The target is coenzyme PQQ synthesis protein D (PqqD) from Actinomycetes.

Target sequence: MTLSSDVTVTDTGTGMVLLNERTGRYWTLNGTGRTVVRALMSGRPVQDAVDELTTLHPAYAERVAEDVEALLTSLVEAKVVLS

Starting nanobody, numbered sequentially along its chain: EVQLVESGGGLVQPGGSLRLSCAASGRTFSSYNMAWYRQAPGKGRELVAGILTDGGPFYADSVKGRFTISRDNAKNTLYLQMNSLRPEDTAVYYCAADRPVRAPGGLGGFYEVDYWGQGTLVTVSS

Predicted complex (target, then binder):
Amino acid sequence: MTLSSDVTVTDTGTGMVLLNERTGRYWTLNGTGRTVVRALMSGRPVQDAVDELTTLHPAYAERVAEDVEALLTSLVEAKVVLS
Amino acid sequence: EVQLVESGGGLVQPGGSLRLSCAASGRTFSSYNMAWYRQAPGKGRELVAGILTDGGPFYADSVKGRFTISRDNAKNTLYLQMNSLRPEDTAVYYCAADRPVRAPGGLGGFYEVDYWGQGTLVTVSS
């Protein structure tokens, strides 16, 4: 699972923008979403991001894996991420 | 509904500068992510720069370091400062207001154009 070569990444300080230059569509991510995408860009397992987010935000632990899976599914459907 | 009107296009020499403006009317400007697209002859429209509601800018690789997008929510105006212009920047430039298309999961979402302006022509030529 990798970012498409058509995608430009901008770190916005509080989050991230993924721009698909071929389609002109872009995604905005909050800081939590940025953690997930950074793991993908580093070649790390997505579970590392889930574990990090669970540690940082214990109250989120019950939802984090579901939200990460939904994000990745949406990014693949939008062709921002290739699987 | 939002109406968008671009201005500031013209003829400029390579290496020159232009500043584009986009006046917005209608619904609250500050609730939209805004973007500039361009369309060169014989090509499709491509995103040049965008700016989030909180003012966070992002750029296509081809214009990074040369173009600066900004917004003035009090004046309902979007700007594009274009420096170090090149012949390949020649295009009709369009202002766009982007609507969210929410993705599941709450970690992000994507945007697509809701409203387009009429375009303003920028020609970069000797």

All structures and binding outcomes described here are computed predictions, not measurements.

## Mutant 1: position 105

The edit is serine in place of Gly105, a residue in the binder's CDR3 loop that only grazes the target's Tyr60, Asp67 and Ala70. With it, the binder is predicted to bind more readily than the starting design.

Ser105 hydrogen-bonds to the backbone of target Asp67 and rests against Ala70 and Leu71, probably anchoring the loop to this helix. This mutant becomes the reference, the design on which new edits are made and judged.

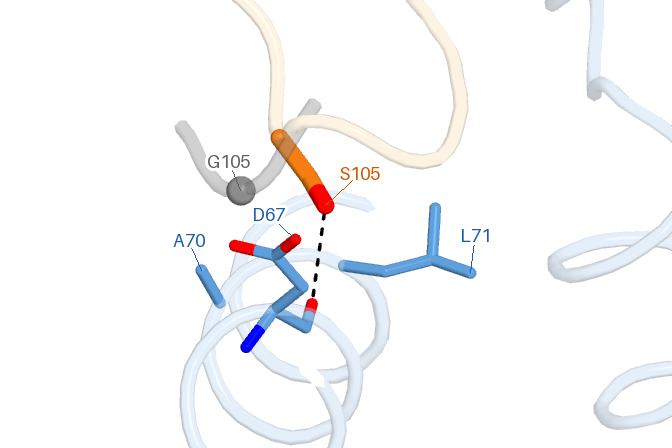
Serine (orange, new) in place of Gly105 (gray, old), beside target Asp67, Ala70 and Leu71 (blue). Throughout, dashed lines are the polar contacts of just the one model drawn; the text goes by what most predictions agree on, which may be fewer bonds.

## Mutant 2: positions 105 and 108

Glycine in place of Ser105, which touches the target helix, comes with asparagine in place of Gly108, which skims target Thr28 and Leu29. The binder bearing both is predicted to stick far worse than the reference.

Asn108 lies against target Leu29, but the serine's contacts are gone. Their loss probably contributes, and a polar amide may also be a poor neighbor for leucine.

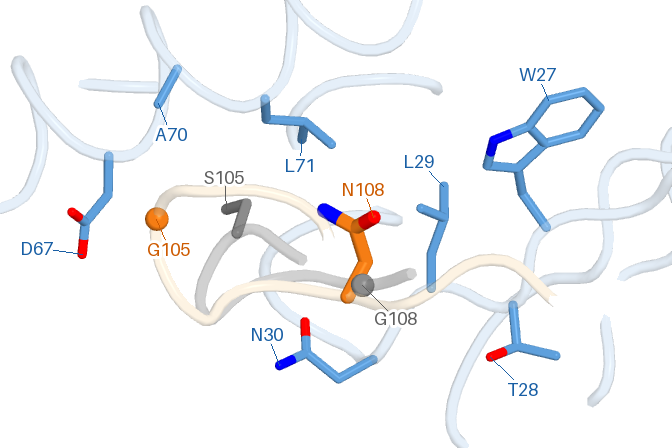
Glycine in place of Ser105 and asparagine in place of Gly108, near target Leu29, Asp67 and Leu71.

## Mutant 3: positions 109 and 110

This mutant has valine in place of Gly109, whose backbone pairs with that of target Thr28, and proline in place of Phe110, which lies against target Arg25 and Trp27. According to the model, the pair increases binding.

Val109 keeps the backbone bond, Pro110 keeps the Trp27 contact, and the binder's framework residues Tyr37 and Leu47 settle against target Gly24. Both new residues restrict backbone motion, so they may hold the loop in its binding shape. The two edits join the reference.

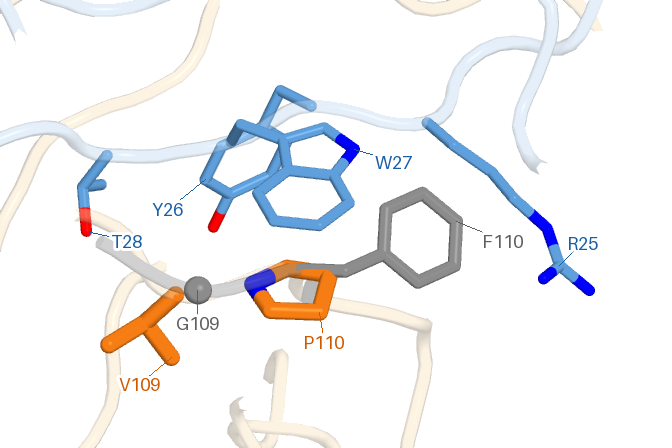
Valine in place of Gly109 and proline in place of Phe110, along target Arg25 to Thr28.

## Mutant 4: positions 59 and 111

Methionine goes in place of Tyr59 in CDR2, and valine in place of Tyr111 in CDR3. Tyr59 hardly reaches the target, whereas Tyr111 pairs backbones with target Tyr26 and covers Tyr26 and Thr28. In the prediction, the edits render the binder far less sticky.

Val111 keeps the backbone bond but misses Thr28, and the binder's Asn33 and Tyr37 lose their hydrogen bonds to the target. The missing ring at 111 is a likely cause, though Met59 may contribute.

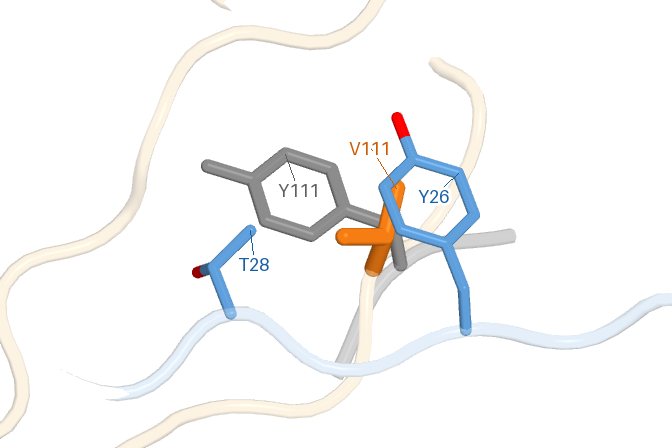
Valine in place of Tyr111, beside target Tyr26 and Thr28.

## Mutant 5: position 58

The edit is arginine in place of Phe58, a CDR2 residue resting on target Thr10, Val17 and Tyr26. The binder is now expected to bind far less readily.

The model cannot place this mutant reliably, so its contacts are unknown. A flexible, charged side chain plausibly suits this uncharged patch less than a flat, nonpolar ring does.

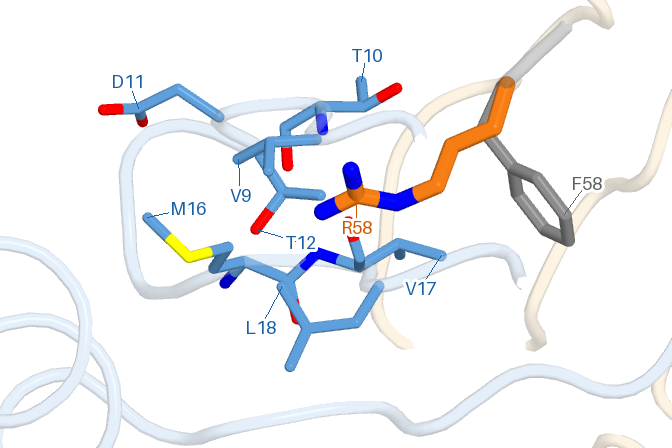
Arginine in place of Phe58, laid onto the reference pose near target Thr10 and Val17.

## Mutant 6: positions 106 and 109

Leucine in place of Gly106 accompanies alanine in place of Val109. The old residues bond through their backbones to target Asn30 and Thr28, respectively. The binder carrying these edits is computed to stick far worse than the reference.

Both bonds survive, and Leu106 adds contacts with target Arg63 and Asp67. However, binder Leu52 leaves target Thr28, and binder Pro104 leaves target Ser74. The loop may pay for fitting leucine, for losing valine, or for both.

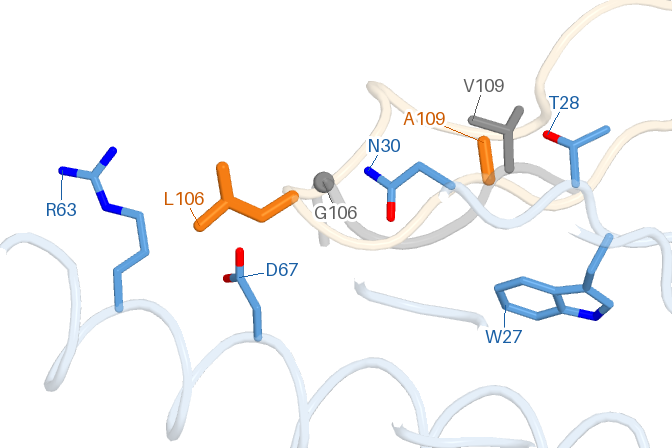
Leucine in place of Gly106 and alanine in place of Val109, near target Thr28, Asn30, Arg63 and Asp67.

## Mutant 7: positions 107 and 108

Here isoleucine stands in place of Leu107 and phenylalanine in place of Gly108. Leu107 pairs backbones with target Asn30 and touches Thr32, Asp67, Val68 and Leu71, while Gly108 makes only glancing contact. The model indicates that the edits increase binding.

Ile107 keeps the backbone bond and a similar seat. Phe108 nestles among target Trp27, Leu29, Leu71, Ser74, Leu75 and Ala78. Filling this largely hydrophobic pocket between strand and helix probably helps by shielding it from water, although this mutant cannot separate the two edits. Both enter the reference.

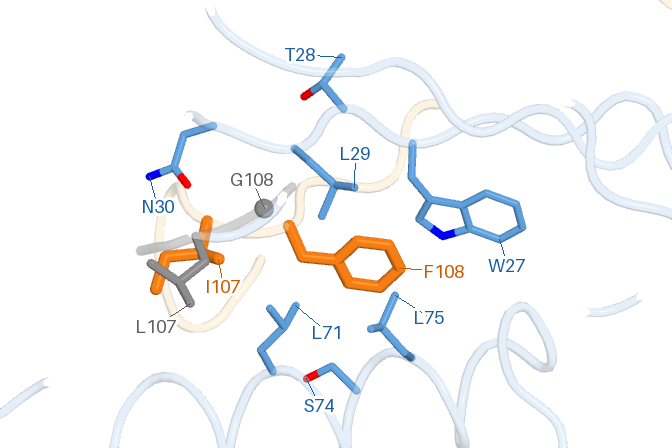
Isoleucine in place of Leu107 and phenylalanine in place of Gly108, near target Trp27, Leu29, Asn30 and Leu71.

## Mutant 8: positions 98 and 108

The edits are serine in place of Asp98, a CDR3 residue hydrogen-bonded to target Tyr26, and serine in place of the pocket-filling Phe108. Together they leave the modelled binder far less sticky.

Ser98 scarcely reaches Tyr26, Ser108 hydrogen-bonds to target Thr28, and binder Ile107 loses its backbone bond to target Asn30. The new polar bonds probably cannot repay an emptied pocket, though both edits may matter.

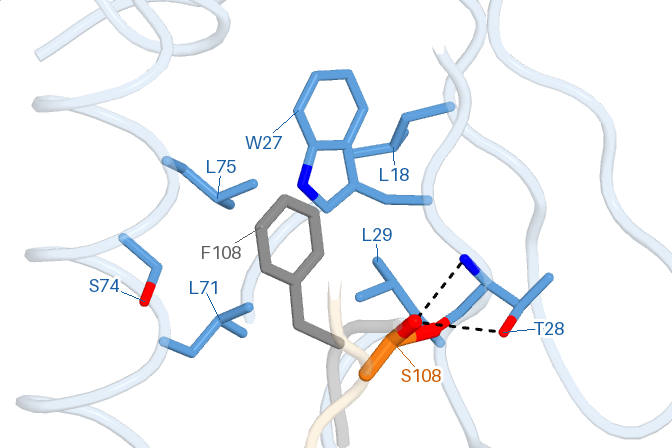
Serine in place of Phe108, near target Trp27, Thr28, Leu29 and Leu71.

## Mutant 9: position 111

Phenylalanine in place of Tyr111 removes the hydroxyl from the ring lying on target Tyr26 and Thr28. The binder is predicted to bind about as before.

Phe111 retains the packing and the backbone bond, suggesting that the hydroxyl is dispensable. The reference keeps tyrosine.

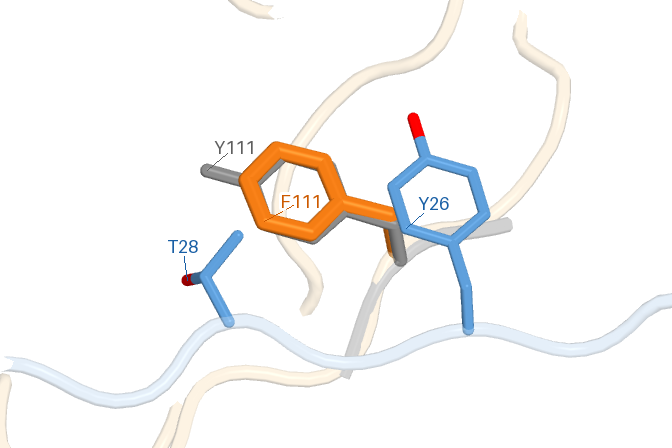
Phenylalanine in place of Tyr111, beside target Tyr26 and Thr28.

## Mutant 10: positions 98 and 107

Tyrosine goes in place of Asp98, a partner of target Tyr26, and aspartate in place of Ile107, which touches target Asn30, Thr32, Asp67 and Leu71. The resulting binder is expected to stick far worse than the reference.

No dependable pose emerges. One possibility is that Asp107 puts a negative charge near target Asp67 while removing nonpolar packing, but the bulk of Tyr98 could also interfere.

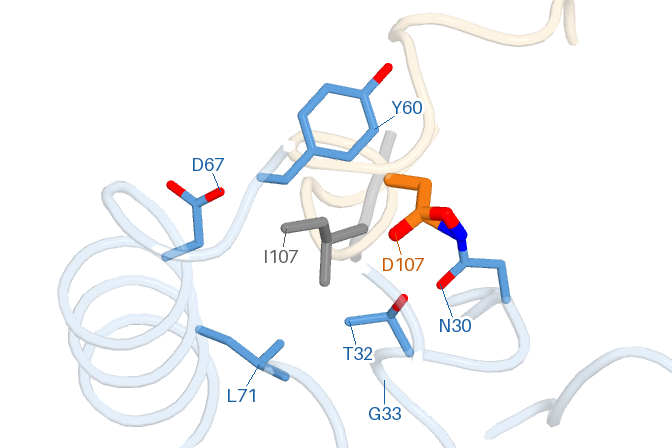
Aspartate in place of Ile107, with target Asn30, Thr32, Asp67 and Leu71.

## Mutant 11: positions 54 and 110

Tyrosine in place of Asp54, which brushes target Thr14 from CDR2, comes with glutamate in place of Pro110, which sits on target Trp27. According to the model, these edits decrease binding.

Tyr54 finds no lasting contact, while Glu110 stays on Trp27 and forms a salt bridge with target Arg25. Salt bridges often gain little when water competes for the charges, and this one may not offset the loss of proline's rigidity.

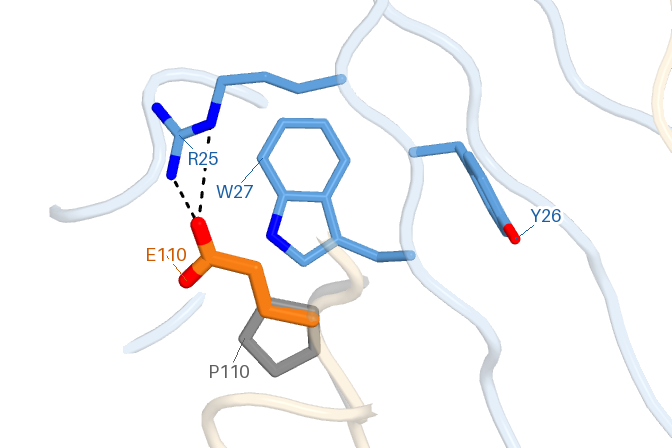
Glutamate in place of Pro110, beside target Arg25 and Trp27.

## Mutant 12: positions 109 and 110

Glycine in place of Val109 and phenylalanine in place of Pro110 restore the starting residues opposite target Thr28 and Trp27. In the prediction, this makes the binder far less sticky.

Those local contacts persist, but the pose shifts and binder Phe108 loses touch with target Leu29 and Leu75. The valine and proline together therefore seem to help seat the neighboring ring.

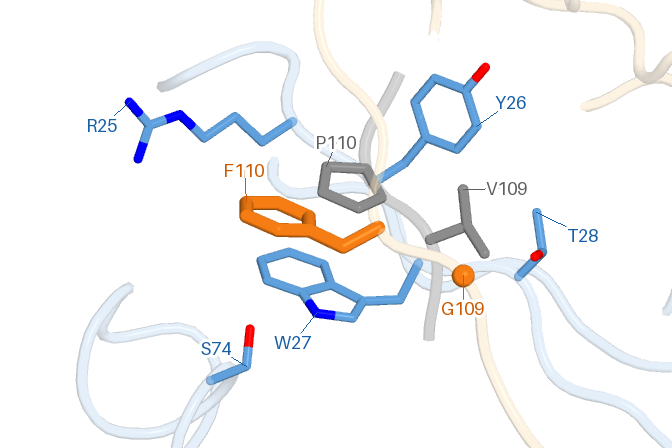
Glycine in place of Val109 and phenylalanine in place of Pro110, near target Trp27 and Thr28.

## Mutant 13: positions 106 and 109

This mutant has tyrosine in place of Gly106, now only just touching target Asn30, and glycine in place of Val109, the backbone partner of target Thr28. It is computed to bind far less readily.

Tyr106 lies on target Asp67, Ala70 and Leu71 and takes over the Asn30 backbone bond from binder Ile107. Gly109 no longer pairs with Thr28. The loop appears to slip out of alignment, through either edit or both.

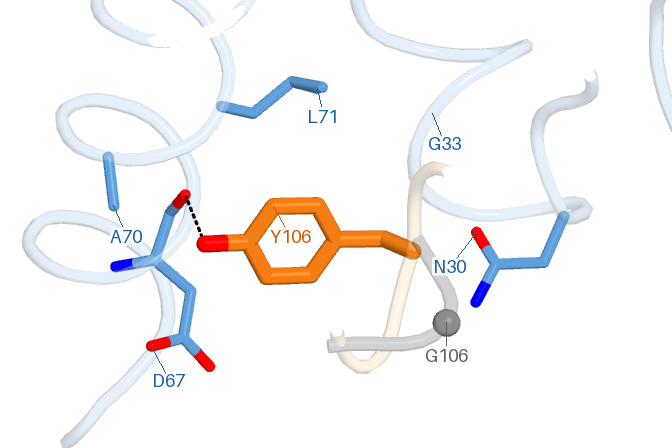
Tyrosine in place of Gly106, near target Asn30, Asp67, Ala70 and Leu71.

## Mutant 14: positions 52 and 109

Threonine goes in place of Leu52, which leans on target Val17 and Thr28 from CDR2, and glycine again in place of Val109, opposite Thr28. The binder bearing both is predicted to hold on far worse than the reference.

Thr52 hardly reaches leucine's partners, and binder positions 107 and 109 lose their backbone bonds to the target. A shorter side chain and a looser loop may each contribute.

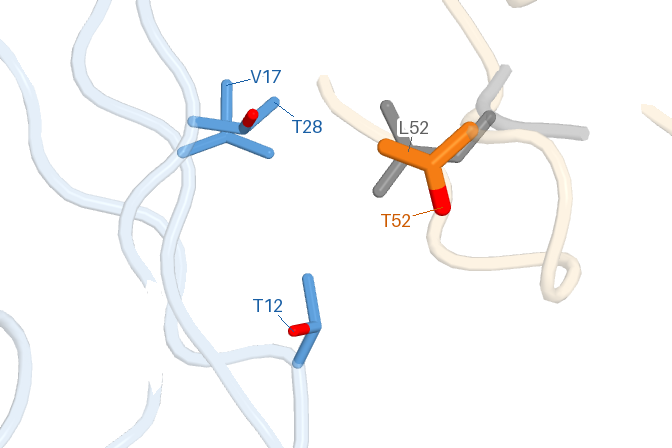
Threonine in place of Leu52, near target Thr12, Val17 and Thr28.

## Mutant 15: positions 52 and 110

The edits are isoleucine in place of Leu52, on target Val17 and Thr28, and leucine in place of Pro110, on target Trp27. In the model, they greatly decrease binding.

Leu110 touches target Arg25 and Trp27, but Ile52 makes only faint contact and binder Phe108 loses target Ala78. Nonpolar character alone seems insufficient: branching at 52 and backbone restraint at 110 may both count.

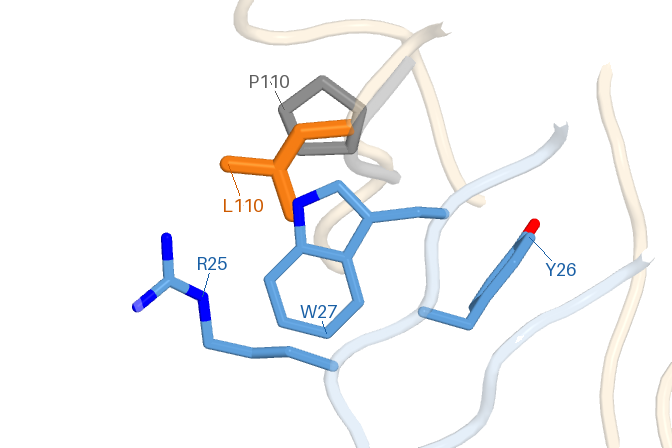
Leucine in place of Pro110, beside target Arg25 and Trp27.

## Mutant 16: positions 110 and 111

Leucine in place of Pro110, on target Trp27, now comes with tryptophan in place of Tyr111, on target Tyr26 and Thr28. The pair is predicted to render the binder far less sticky.

Those contacts remain, Leu110 also reaches target Arg25, and Trp111 hydrogen-bonds to Thr28. The contacts do not explain the result, though losing proline's restraint might.

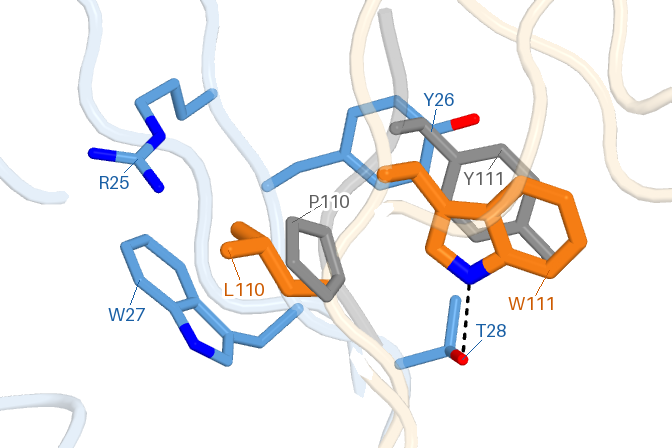
Leucine in place of Pro110 and tryptophan in place of Tyr111, along target Arg25 to Thr28.

## Mutant 17: position 108

The sole edit is glutamine in place of Phe108, the ring between target Trp27, Leu29 and the helix. The binder is now expected to bind far less readily.

Gln108 hydrogen-bonds to target Thr28 instead of filling the pocket, and binder Ile107 loses its backbone bond to target Asn30. This isolates position 108 and suggests that its hydrophobic packing also steadies the adjacent backbone.

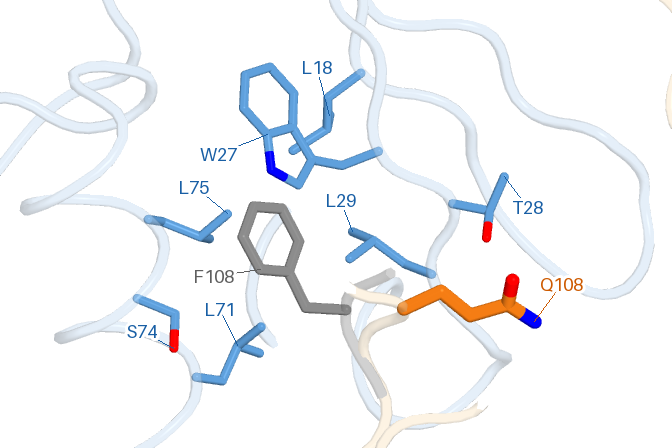
Glutamine in place of Phe108, near target Trp27, Thr28, Leu29 and Leu75.

## Mutant 18: position 98

Methionine goes in place of Asp98, which touches and hydrogen-bonds to target Tyr26. The binder bearing it is predicted to stick about as well as the reference.

Met98 lies against Tyr26 without the hydrogen bond, so neither that bond nor the charge appears essential. The reference keeps aspartate.

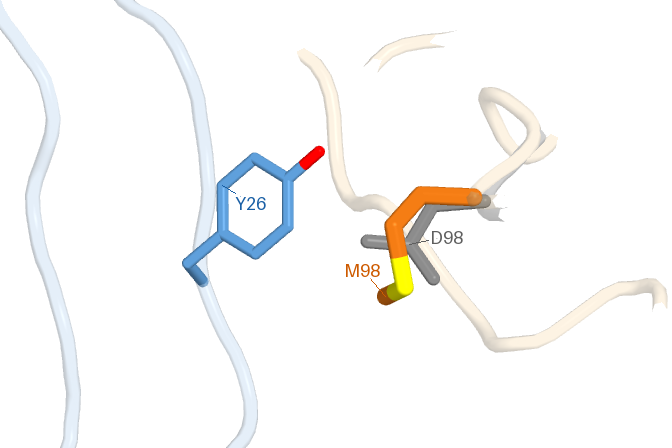
Methionine in place of Asp98, beside target Tyr26.

## Mutant 19: position 108

Arginine stands in place of Phe108, the occupant of the target's hydrophobic pocket. According to the model, this sharply decreases binding.

Arg108 rests only against target Thr28, and binder Ile107 again loses its backbone bond. Size is apparently no substitute for nonpolar character, probably because burying a charge among leucines is costly.

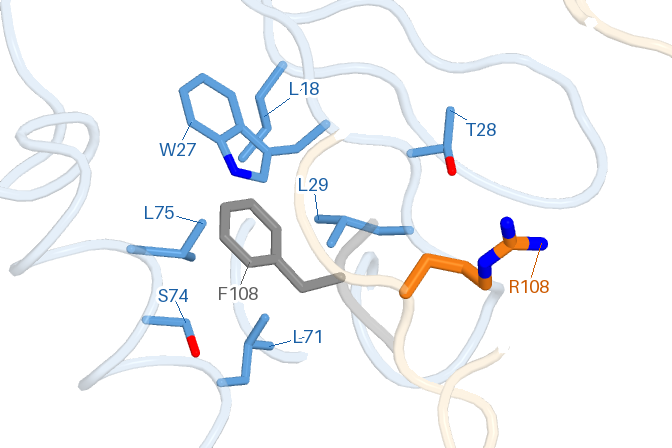
Arginine in place of Phe108, near target Trp27, Thr28, Leu71 and Leu75.

## What the predictions favor

The best design is mutant 7, which carries Ser105, Ile107, Phe108, Val109 and Pro110. Its interface is modelled with confidence, and it is predicted to bind far better than the starting nanobody.

Final sequence: EVQLVESGGGLVQPGGSLRLSCAASGRTFSSYNMAWYRQAPGKGRELVAGILTDGGPFYADSVKGRFTISRDNAKNTLYLQMNSLRPEDTAVYYCAADRPVRAPSGIFVPYEVDYWGQGTLVTVSS

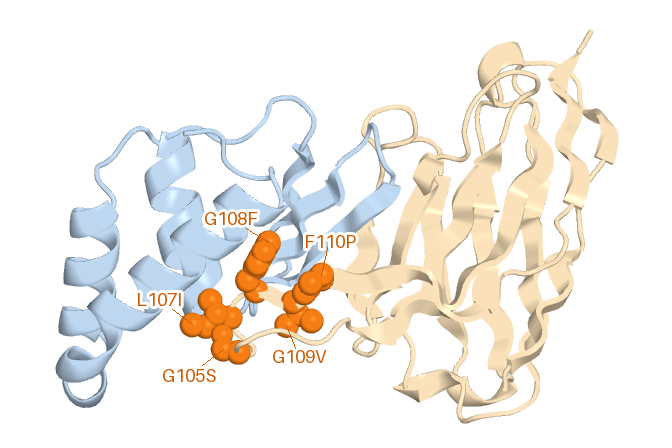
The final complex, with the target pale blue, the binder pale orange and the changed side chains as orange spheres.

The predictions favor a CDR3 whose backbone at 107, 109 and 111 pairs with target Asn30, Thr28 and Tyr26. The clearest side-chain preference is phenylalanine at binder position 108, in the pocket between strand and helix. Around it, they favor serine at 105, a branched nonpolar residue at 107, valine and proline together at 109 and 110, and tyrosine or phenylalanine at 111. Position 98 accepts aspartate or methionine against target Tyr26. In CDR2, they favor keeping Phe58 and, less certainly, Leu52 against target Val17.

They argue against polar or charged residues at 108 and arginine at 58. From paired edits only, they also disfavor aspartate at 107, bulk at 106 and loosening the loop at 109 or 110. An added hydrogen bond or salt bridge does not appear to compensate for losing the loop's shape or its nonpolar packing.